The problem at this site is one of mixed chemistry on a small surface. Stage V sporulation protein S from Deinococcus presents a helical face made of small and greasy residues (Ala13, Leu14, Gly16, Ala17, Gly20, Leu21), with the acidic Glu24 at its edge. Beside it runs a strand, Gln2 to Lys4, whose exposed backbone can hydrogen-bond, and nearby lie the polar loop residues His8 and Ser9. A binder has to bury oil against the helices, pair with the strand and satisfy the polar rim, all at once. Every structure and every outcome below is computed by a structure prediction model; nothing here has been measured in an assay.

The target, which may be one domain of the full protein: MQLKVASHSAPKALAGAVSGLLRETPQVELQAVGPQAVNQAVKALAIARGYLEGDGIDLIVQPAFAPAQQGGVQMLLLVTAIRRL

The binder is a nanobody, and its residues are numbered sequentially along the chain. The starting sequence, which serves as the first reference: QVQLQESGGGLVQAGGSLRLSCAASGRTSSIAQMGWFRQAPGKEREFVATIFAKVDITYYTDSVKGRFTISRDNAKNTVYLQMNSLKPDDTAVYYCAALETYTVDFSDPDVWDYWGQGTQVTVSS

Here is the predicted structure of the unmutated complex.
Amino acid sequence: MQLKVASHSAPKALAGAVSGLLRETPQVELQAVGPQAVNQAVKALAIARGYLEGDGIDLIVQPAFAPAQQGGVQMLLLVTAIRRL
Amino acid sequence: QVQLQESGGGLVQAGGSLRLSCAASGRTSSIAQMGWFRQAPGKEREFVATIFAKVDITYYTDSVKGRFTISRDNAKNTVYLQMNSLKPDDTAVYYCAALETYTVDFSDPDVWDYWGQGTQVTVSS
């Protein structure tokens, strides 16, 4: 599942979407172009850890570069749910 | 490609209800998110509601919260907008839209990949 992150995306809204997706699927990929979008994505991931704490879910993030559709480079953040026993 | 067809529009008295449908066809397995916009005469197209295709995550514009409900039937590749307690200000052409990638920036019409032709909703006072 892929989630677009814009430079103006609200971190709480992103965190809600990430948390909701991770309750239903093991992984979500965030797509961010440019430094501000990456910043919003990382802030959202920090908030999502708090939302998921009560579900016994934490997360890990694997960053990677990829080509952007409009040229240049995007950041992919592969977010994996880690469930406690 | 994805094609979207709206239905269920019409004329209704204030306080009444309508249910809009949006049927998707074509590469429907690629759809991540669907939504509804509306456009009143002389106004810009405005966001109404959106739903994620695979999870029950929904968002609404403030003016419709508690009155409108978006839902989906994945077997029919169809999204619904149940509109209750309709007001004259709800009068508009309602458009269905679809996205191949999830977004939280759904209020911007320019982020949406596919659009339907629209269905007229008229609420008389």

In the starting model, two binder loops do the work. From CDR2, Phe52 packs against target Ala17 and Leu21, Val55 against Leu21 and Glu24, Ile57 against Gly20, and Lys54 against Met1. From CDR3, Thr101 and Tyr102 lie along the strand, Val104 sits on Ala13 and Leu14, and Asp105 hydrogen-bonds to Ser9.

## Step 1: Phe52Pro + Thr101Gly + Tyr102Arg

Per the model, Phe52Pro + Thr101Gly + Tyr102Arg probably lowers affinity for the target, and by a large margin. The reference stays as it was. Phe52 in CDR2 covers target Ala17 and Leu21. In CDR3, Thr101 packs along Gln2, Leu3 and Lys4, while Tyr102 reaches Met1, Gln2, Leu3 and Leu21 and its backbone hydrogen-bonds with the backbone of Gln2 and Lys4. For the variant, the model cannot settle on a placement, so there are no new contacts to compare. A likely reason is that two aromatic rings are lost from a greasy surface at once, but the three mutations cannot be told apart.

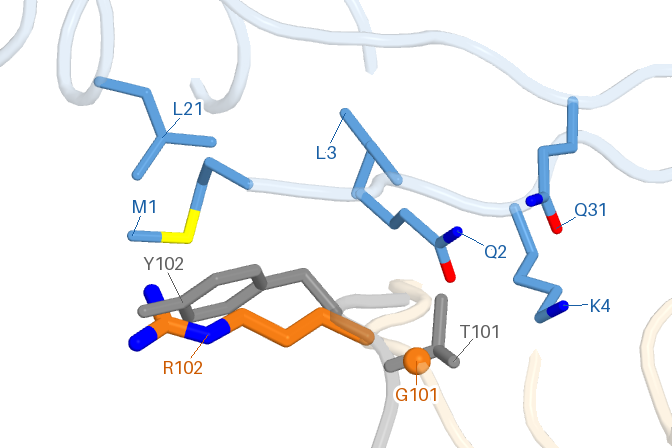
Close-up of Tyr102Arg and Thr101Gly near target Met1, Gln2, Leu3, Lys4, Leu21 and Gln31, with the old side chains in gray, the new ones in orange and the target's residues in blue. Here and below, any dashes link polar atoms that lie close in one sampled model; the text follows the consensus of the predictions, so the two can differ.

## Step 2: Ile57Val + Phe106Thr + Pro109Leu

Ile57Val + Phe106Thr + Pro109Leu: a worse binder, by the model's prediction. The reference is kept. Ile57, in CDR2, rests on target Gly20, and the shorter Val57 still does. Phe106 and Pro109 are in CDR3 and have no lasting contact with the target, before or after. The one recorded loss is elsewhere: the binder's Thr101 no longer packs on Leu3. That may contribute to the decline, but the contacts do not show which of the three mutations causes it.

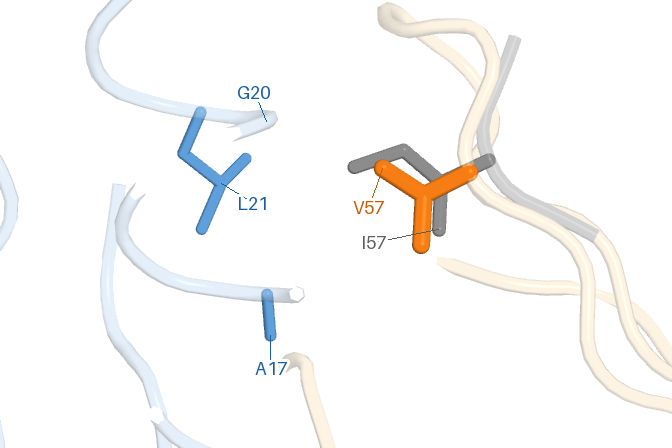
Close-up of Ile57Val near target Ala17, Gly20 and Leu21.

## Step 3: Phe52Leu + Tyr59Trp

Once Phe52Leu + Tyr59Trp is introduced, the binder becomes a much weaker binder, according to the prediction. The reference does not change. Phe52 lies over target Ala17 and Leu21; Tyr59, also in CDR2, only grazes Ala13 and Ala17. The model finds no dependable pose for the pair. Leucine is still hydrophobic but smaller and not aromatic, so it may cover the helix less fully than phenylalanine. That is an inference, and the change at 59 could share the blame.

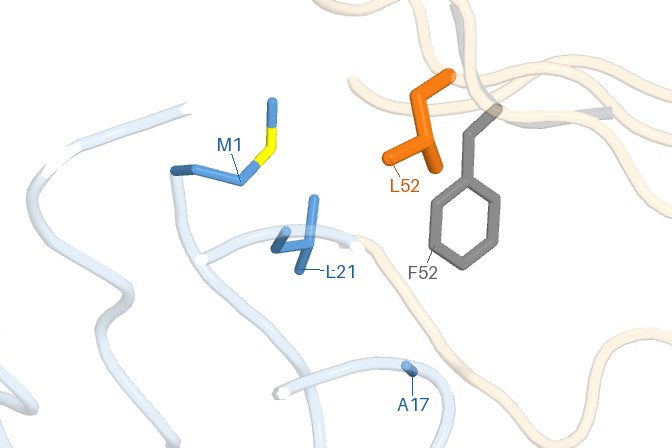
Close-up of Phe52Leu near target Met1, Ala17 and Leu21.

## Step 4: Tyr102Ser + Thr103Tyr

For the Tyr102Ser + Thr103Tyr variant, binding to the target probably deteriorates, and severely. The reference carries on unaltered. These CDR3 neighbors differ greatly in their starting roles: Tyr102 is packed among target Met1, Gln2, Leu3 and Leu21, while Thr103 makes only light contact with Leu3 and Lys4. In effect the aromatic ring moves one position along the loop, and the predicted pose is no longer reliable. Serine is small and polar, so it probably cannot fill the greasy space the tyrosine occupied, though the bulky new Tyr103 may also do harm.

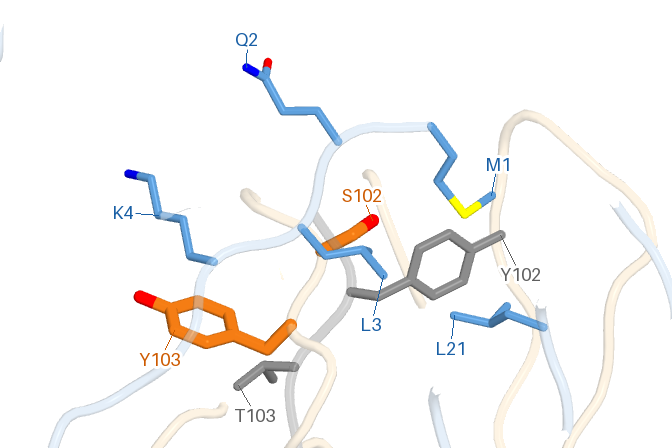
Close-up of Tyr102Ser and Thr103Tyr near target Met1, Gln2, Leu3, Lys4 and Leu21.

## Step 5: Tyr59Trp + Thr101Ile + Pro109Leu

The binder with Tyr59Trp + Thr101Ile + Pro109Leu should bind the target more avidly than the running best. All three mutations are carried forward in a new reference. The contacts hardly move: Trp59 touches target Ala13 and Ala17 as lightly as Tyr59 did, Ile101 packs on Gln2, Leu3 and Lys4 just as Thr101 did, and Leu109 stays clear of the target. One plausible contribution is that isoleucine offers more hydrophobic surface than threonine at the same spot. Since the mutations arrive together, none can be given the credit.

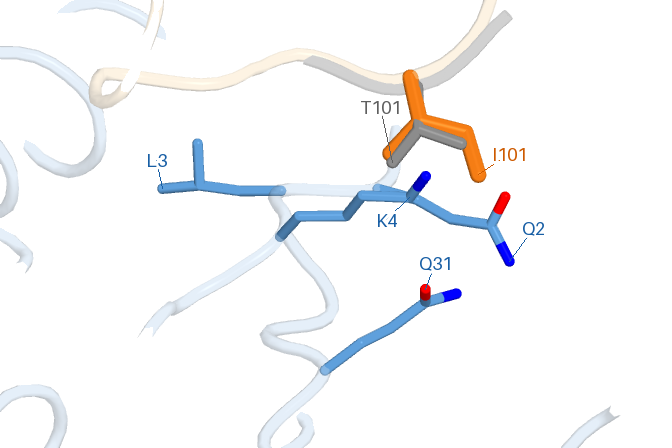
Close-up of Thr101Ile near target Gln2, Leu3, Lys4 and Gln31.

## Step 6: Val55His + Ile101His + Tyr102Ile

Due to Val55His + Ile101His + Tyr102Ile, the interaction is undermined, in the model's estimate. The reference from step 5 stands. In CDR2, His55 keeps the packing on target Leu21 and Glu24 and adds a hydrogen bond to Glu24. In CDR3, His101 retains only Lys4, losing Gln2 and Leu3. Ile102 keeps its backbone hydrogen bonds with Gln2 and Lys4 but gives up Leu21. Nearby, binder Phe52 lets go of Ala17, while Ile57 gains Leu21 and Trp59 gains Ala17. The extra polar bond apparently does not make up for the hydrophobic contact lost, although the three changes remain entangled.

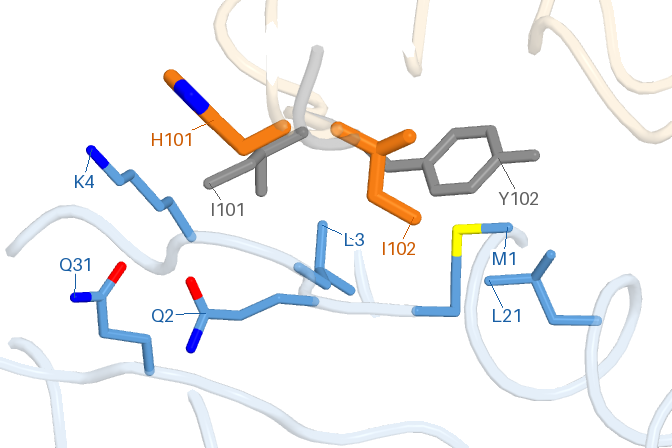
Close-up of Tyr102Ile and Ile101His near target Met1, Gln2, Leu3, Lys4, Leu21 and Gln31.

## Step 7: Ile57Leu

Per the model, Ile57Leu probably does not alter affinity for the target. With nothing gained, the mutation is not adopted. Position 57 in CDR2 sits on target Gly20, and Leu57 packs there as Ile57 did. The two side chains have the same atoms in a different branching pattern, so a similar result is easy to accept: this spot seems to ask for a greasy residue of about this size without being strict about its shape.

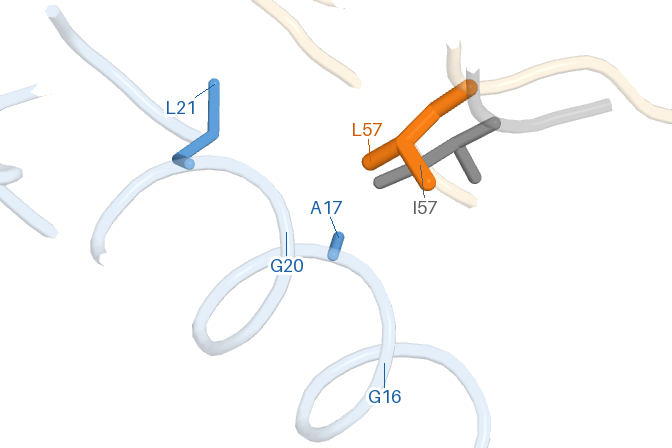
Close-up of Ile57Leu near target Gly16, Ala17, Gly20 and Leu21.

## Step 8: Thr103Gly

Thr103Gly: a worse binder, as predicted. The reference keeps its threonine. Thr103, in the middle of CDR3, lightly touches target Leu3 and Lys4, and Gly103 is modeled with the same faint contacts. The contact record therefore does not explain the drop. One possibility is that glycine, having no side chain, makes the loop more flexible and costlier to hold in its binding shape.

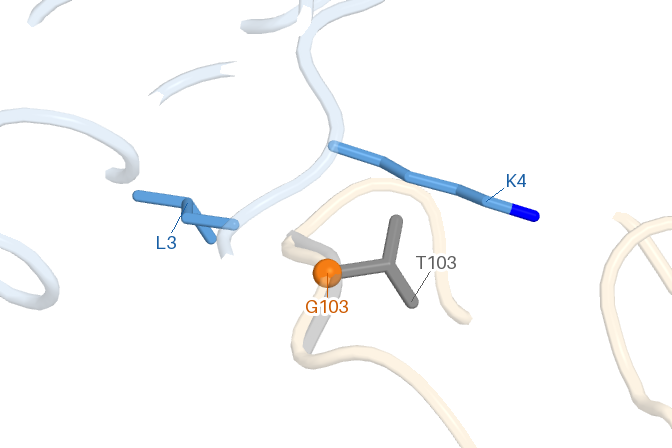
Close-up of Thr103Gly near target Leu3 and Lys4.

## Step 9: Thr58Ile + Ile101Ala

Once Thr58Ile + Ile101Ala is introduced, the binder becomes a tighter binder, by prediction. Both mutations enter the reference, which now carries Ile58, Trp59, Ala101 and Leu109. The contacts would not have suggested this. Ala101 packs only on target Lys4, where Ile101 also covered Gln2 and Leu3, and binder Lys54 no longer packs on Met1. Residue 58, in CDR2, has no steady target contact with either side chain. The gain is left unexplained by the interface, and which mutation supplies it is unknown.

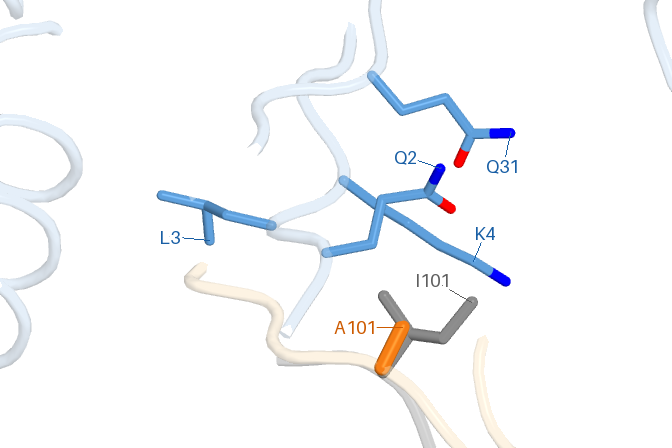
Close-up of Ile101Ala near target Gln2, Leu3, Lys4 and Gln31.

## Step 10: Asp105Gly

For the Asp105Gly variant, binding to the target probably deteriorates, and by a wide margin. The reference is retained. Asp105 in CDR3 packs on target Ser9 and hydrogen-bonds to it. Glycine has no side chain to do either job, and the model no longer places the binder with confidence. Because this is a single mutation, the predicted loss belongs to position 105 alone. The missing polar group is the simplest explanation.

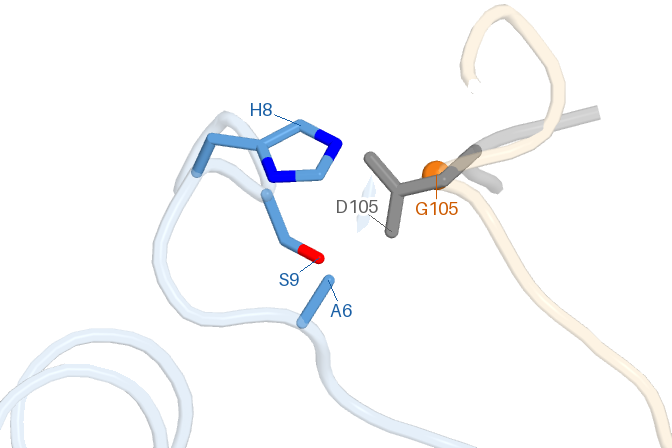
Close-up of Asp105Gly near target Ala6, His8 and Ser9.

## Step 11: Asp105Tyr

The binder with Asp105Tyr should bind the target far less avidly than the running best. Asp105 therefore remains in the reference. The same contacts are at stake, the packing and the hydrogen bond with target Ser9, and again no trustworthy pose emerges. Tyrosine is not short of bulk, and its hydroxyl is polar, but it is much larger than aspartate and carries no negative charge. It probably cannot stand in for a small acidic group here.

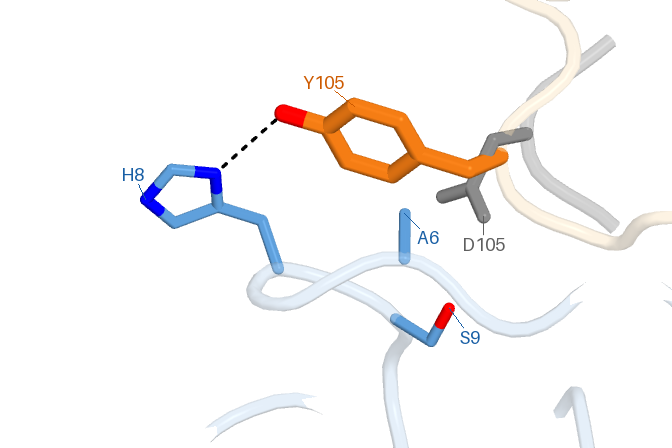
Close-up of Asp105Tyr near target Ala6, His8 and Ser9.

## Step 12: Thr103Asp

Due to Thr103Asp, the interaction is badly undermined, or so the model predicts. The reference does not move. Thr103 only brushes target Leu3. An acid this close to Lys4 might look attractive on charge grounds, yet the modeled complex loses its well-defined pose. With no reliable contacts for Asp103, the cause stays open; placing a charge beside greasy Leu3 may be part of it.

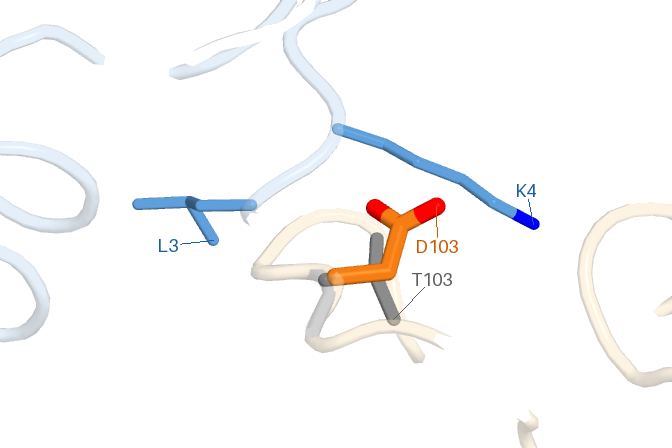
Close-up of Thr103Asp near target Leu3 and Lys4.

## Step 13: Tyr102Asn + Val104Gly

Per the model, Tyr102Asn + Val104Gly probably lowers affinity for the target, and heavily. Neither mutation is kept. In the reference, Tyr102 packs on target Met1, Leu3 and Leu21 while its backbone bonds with Gln2 and Lys4, and Val104, two residues on in CDR3, packs on Ala13 and Leu14. The variant has no pose the model trusts. Both changes strip hydrophobic surface from the loop, which probably hurts, but their shares cannot be separated.

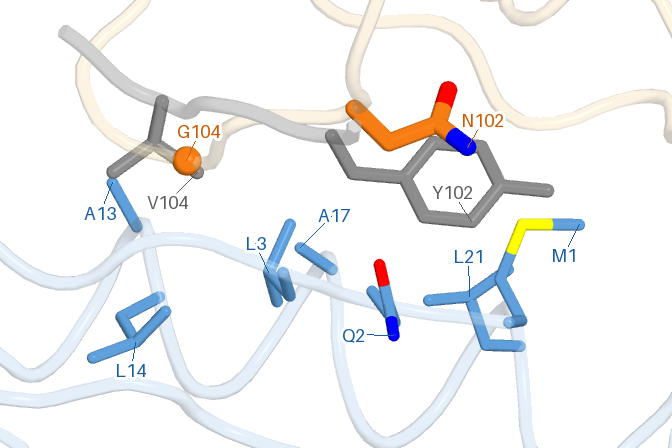
Close-up of Tyr102Asn and Val104Gly near target Met1, Gln2, Leu3, Ala13, Leu14, Ala17 and Leu21.

## Step 14: Trp59Ile

Trp59Ile: a much worse binder, on the model's reckoning. Trp59 stays in the reference. Its contact with target Ala13 and Ala17 is slight, yet Ile59 loses even that, and binder Phe52 stops packing on Leu21. As a lone mutation, this isolates the preference for tryptophan over isoleucine. The broad aromatic ring may help keep this side of CDR2, Phe52 included, in position against the helix.

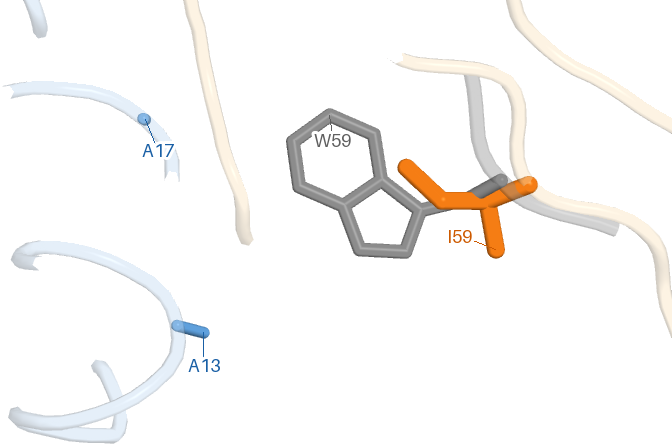
Close-up of Trp59Ile near target Ala13 and Ala17.

## Step 15: Ala101Tyr + Thr103Leu

Once Ala101Tyr + Thr103Leu is introduced, the binder becomes a weaker binder, the model suggests. The reference keeps Ala101 and Thr103. Contact is not what is missing: Tyr101 packs on target Lys4 as Ala101 did, and Leu103 now packs on Lys4 too, where Thr103 merely skimmed Leu3. Extra bulk at these two CDR3 positions may be costly to accommodate, but the contacts do not demonstrate it, and the pair is not separated.

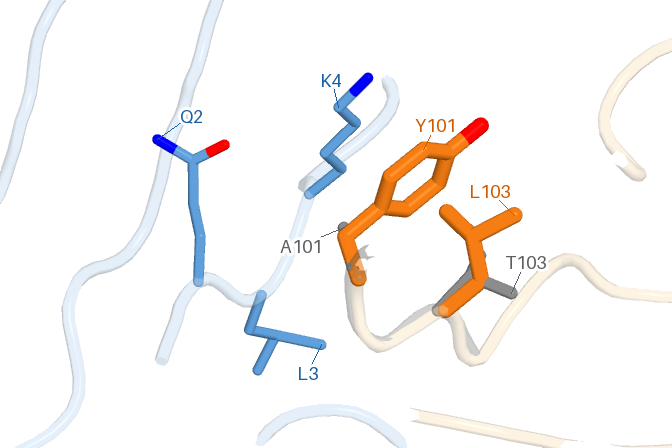
Close-up of Ala101Tyr and Thr103Leu near target Gln2, Leu3 and Lys4.

## Step 16: Val104Ile

For the Val104Ile variant, binding to the target probably deteriorates. The reference retains valine. Val104 packs on target Ala13 and Leu14; Ile104 holds both and adds Ser9. More contact thus comes with a poorer prediction. Isoleucine is only one carbon larger, so a plausible reading is that the space here is snug and already well filled by valine.

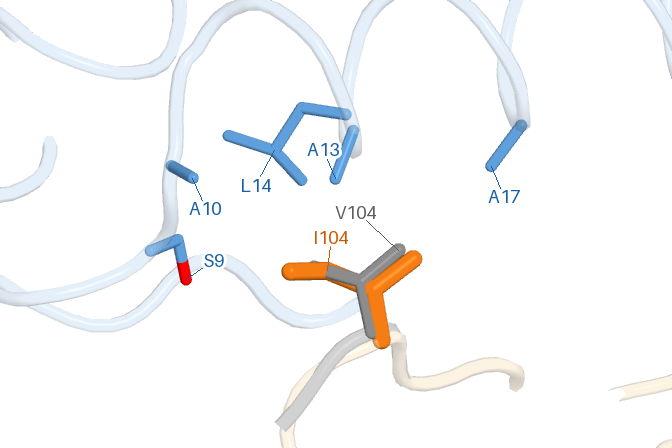
Close-up of Val104Ile near target Ser9, Ala10, Ala13, Leu14 and Ala17.

## Step 17: Ile57Leu + Tyr102Asp + Val104Leu

The binder with Ile57Leu + Tyr102Asp + Val104Leu should bind the target far less avidly than the running best. The reference is left alone. Ile57 packs on target Ala17 and Gly20, Tyr102 on Met1, Leu3 and Leu21, and Val104 on Ala13 and Leu14; the variant yields no dependable arrangement to set against these. Ile57Leu was neutral alone in step 7, though in an earlier reference. Putting a charged aspartate where a ring sat among greasy residues is a likely source of trouble, but Val104Leu may add to it.

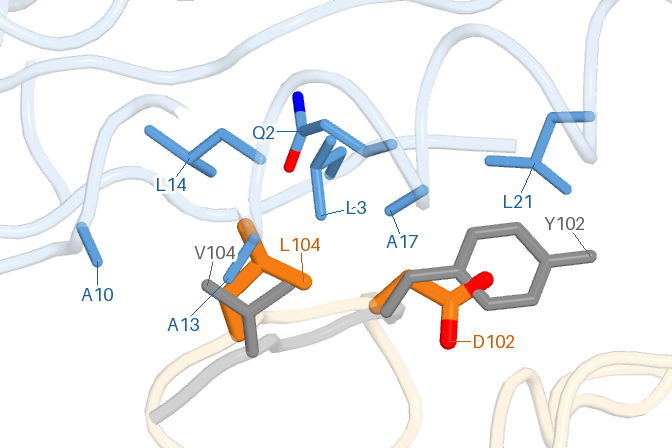
Close-up of Val104Leu and Tyr102Asp, with the variant laid onto the earlier design's pose, near target Gln2, Leu3, Ala10, Ala13, Leu14, Ala17 and Leu21.

## Step 18: Phe106Pro

Due to Phe106Pro, the interaction is reinforced, according to the model. Pro106 joins the reference. Residue 106 in CDR3 has no steady contact with the target as either phenylalanine or proline, so the effect must be indirect. What does change is nearby: binder Asp108 now hydrogen-bonds to target His8. Proline restricts the backbone, and it may hold the loop in a shape that favors this bond.

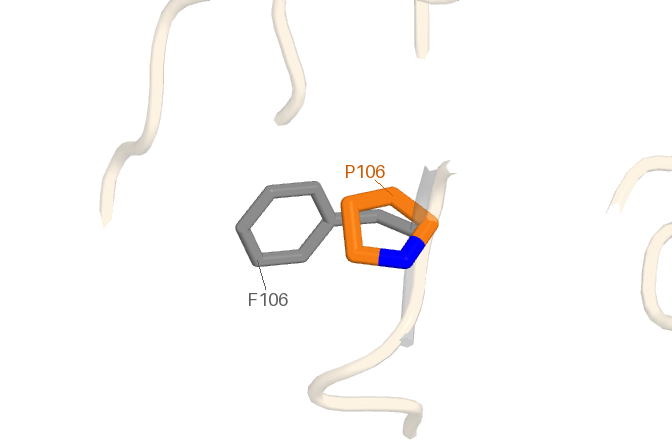
Close-up of Phe106Pro, where no target residue is close enough to be drawn.

## Step 19: Val55Lys + Thr103Met + Asp105Leu

Per the model, Val55Lys + Thr103Met + Asp105Leu probably lowers affinity for the target by a large amount. The reference is unchanged. Val55 packs on target Leu21 and Glu24, Thr103 lightly meets Leu3 and Lys4, and Asp105 both packs on and hydrogen-bonds to Ser9. No confident placement survives the triple change. Leucine cannot make aspartate's hydrogen bond, which fits the losses in steps 10 and 11, but the other two mutations may weaken binding as well.

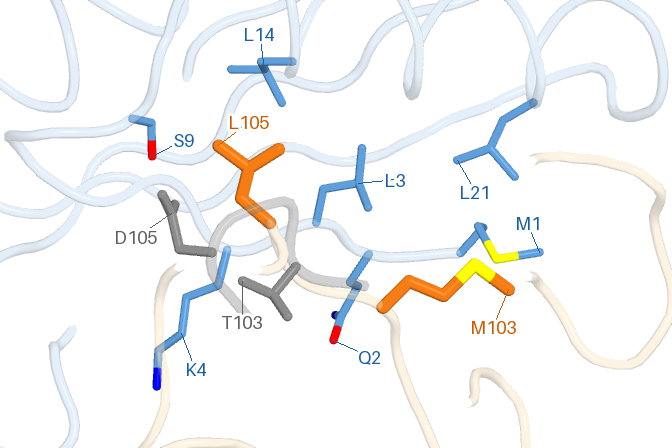
Close-up of Asp105Leu and Thr103Met near target Met1, Gln2, Leu3, Lys4, Ser9, Leu14 and Leu21.

## The resulting design

The best design is the reference from step 18, which differs from the start by Thr58Ile, Tyr59Trp, Thr101Ala, Phe106Pro and Pro109Leu. It is predicted to bind far better than the starting nanobody, through an interface the model places with confidence. Its sequence: QVQLQESGGGLVQAGGSLRLSCAASGRTSSIAQMGWFRQAPGKEREFVATIFAKVDIIWYTDSVKGRFTISRDNAKNTVYLQMNSLKPDDTAVYYCAALEAYTVDPSDLDVWDYWGQGTQVTVSS

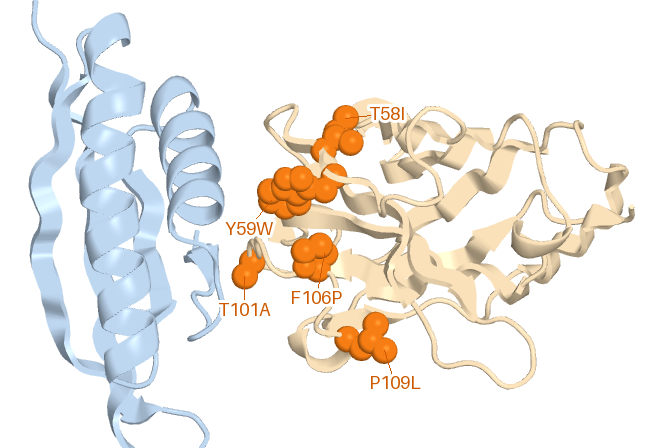
The whole final complex, with the target in pale blue, the binder in pale orange and the side chains that differ from the start as orange spheres.

## What this target wants from a binder

The predictions favor a greasy center with a polar edge. In CDR3, Tyr102 covers target Met1, Leu3 and Leu21 while its backbone pairs with Gln2 and Lys4. Arginine, serine, isoleucine, asparagine and aspartate all appear in losing variants there, though always with other mutations. Val104 suits the patch at Ala13 and Leu14: isoleucine alone is predicted to be worse, and glycine and leucine fall in losing combinations. Asp105 is the clearest polar requirement. Glycine and tyrosine each fail badly on their own, so the acid facing Ser9 is best left in place.

In CDR2, an aromatic Phe52 is favored over Ala17 and Leu21, with the caution that proline and leucine were tried only in company. Val55 fits beside Leu21 and Glu24; histidine and lysine there belong to losing combinations. Position 57 accepts isoleucine or leucine, at least in the reference where the swap was tested alone. Trp59 is strongly preferred to isoleucine, while its advantage over tyrosine is not isolated.

Some useful positions hardly touch the target. Thr103 is best kept, since glycine and aspartate each do worse alone. Pro106 helps by itself, apparently through the loop. Ala101, Ile58 and Leu109 came in with winning combinations, so their separate value is uncertain. The broader caution is to avoid polar or charged replacements in the greasy center, and not to count contacts as gains: several variants keep or add them and are still predicted to bind less well.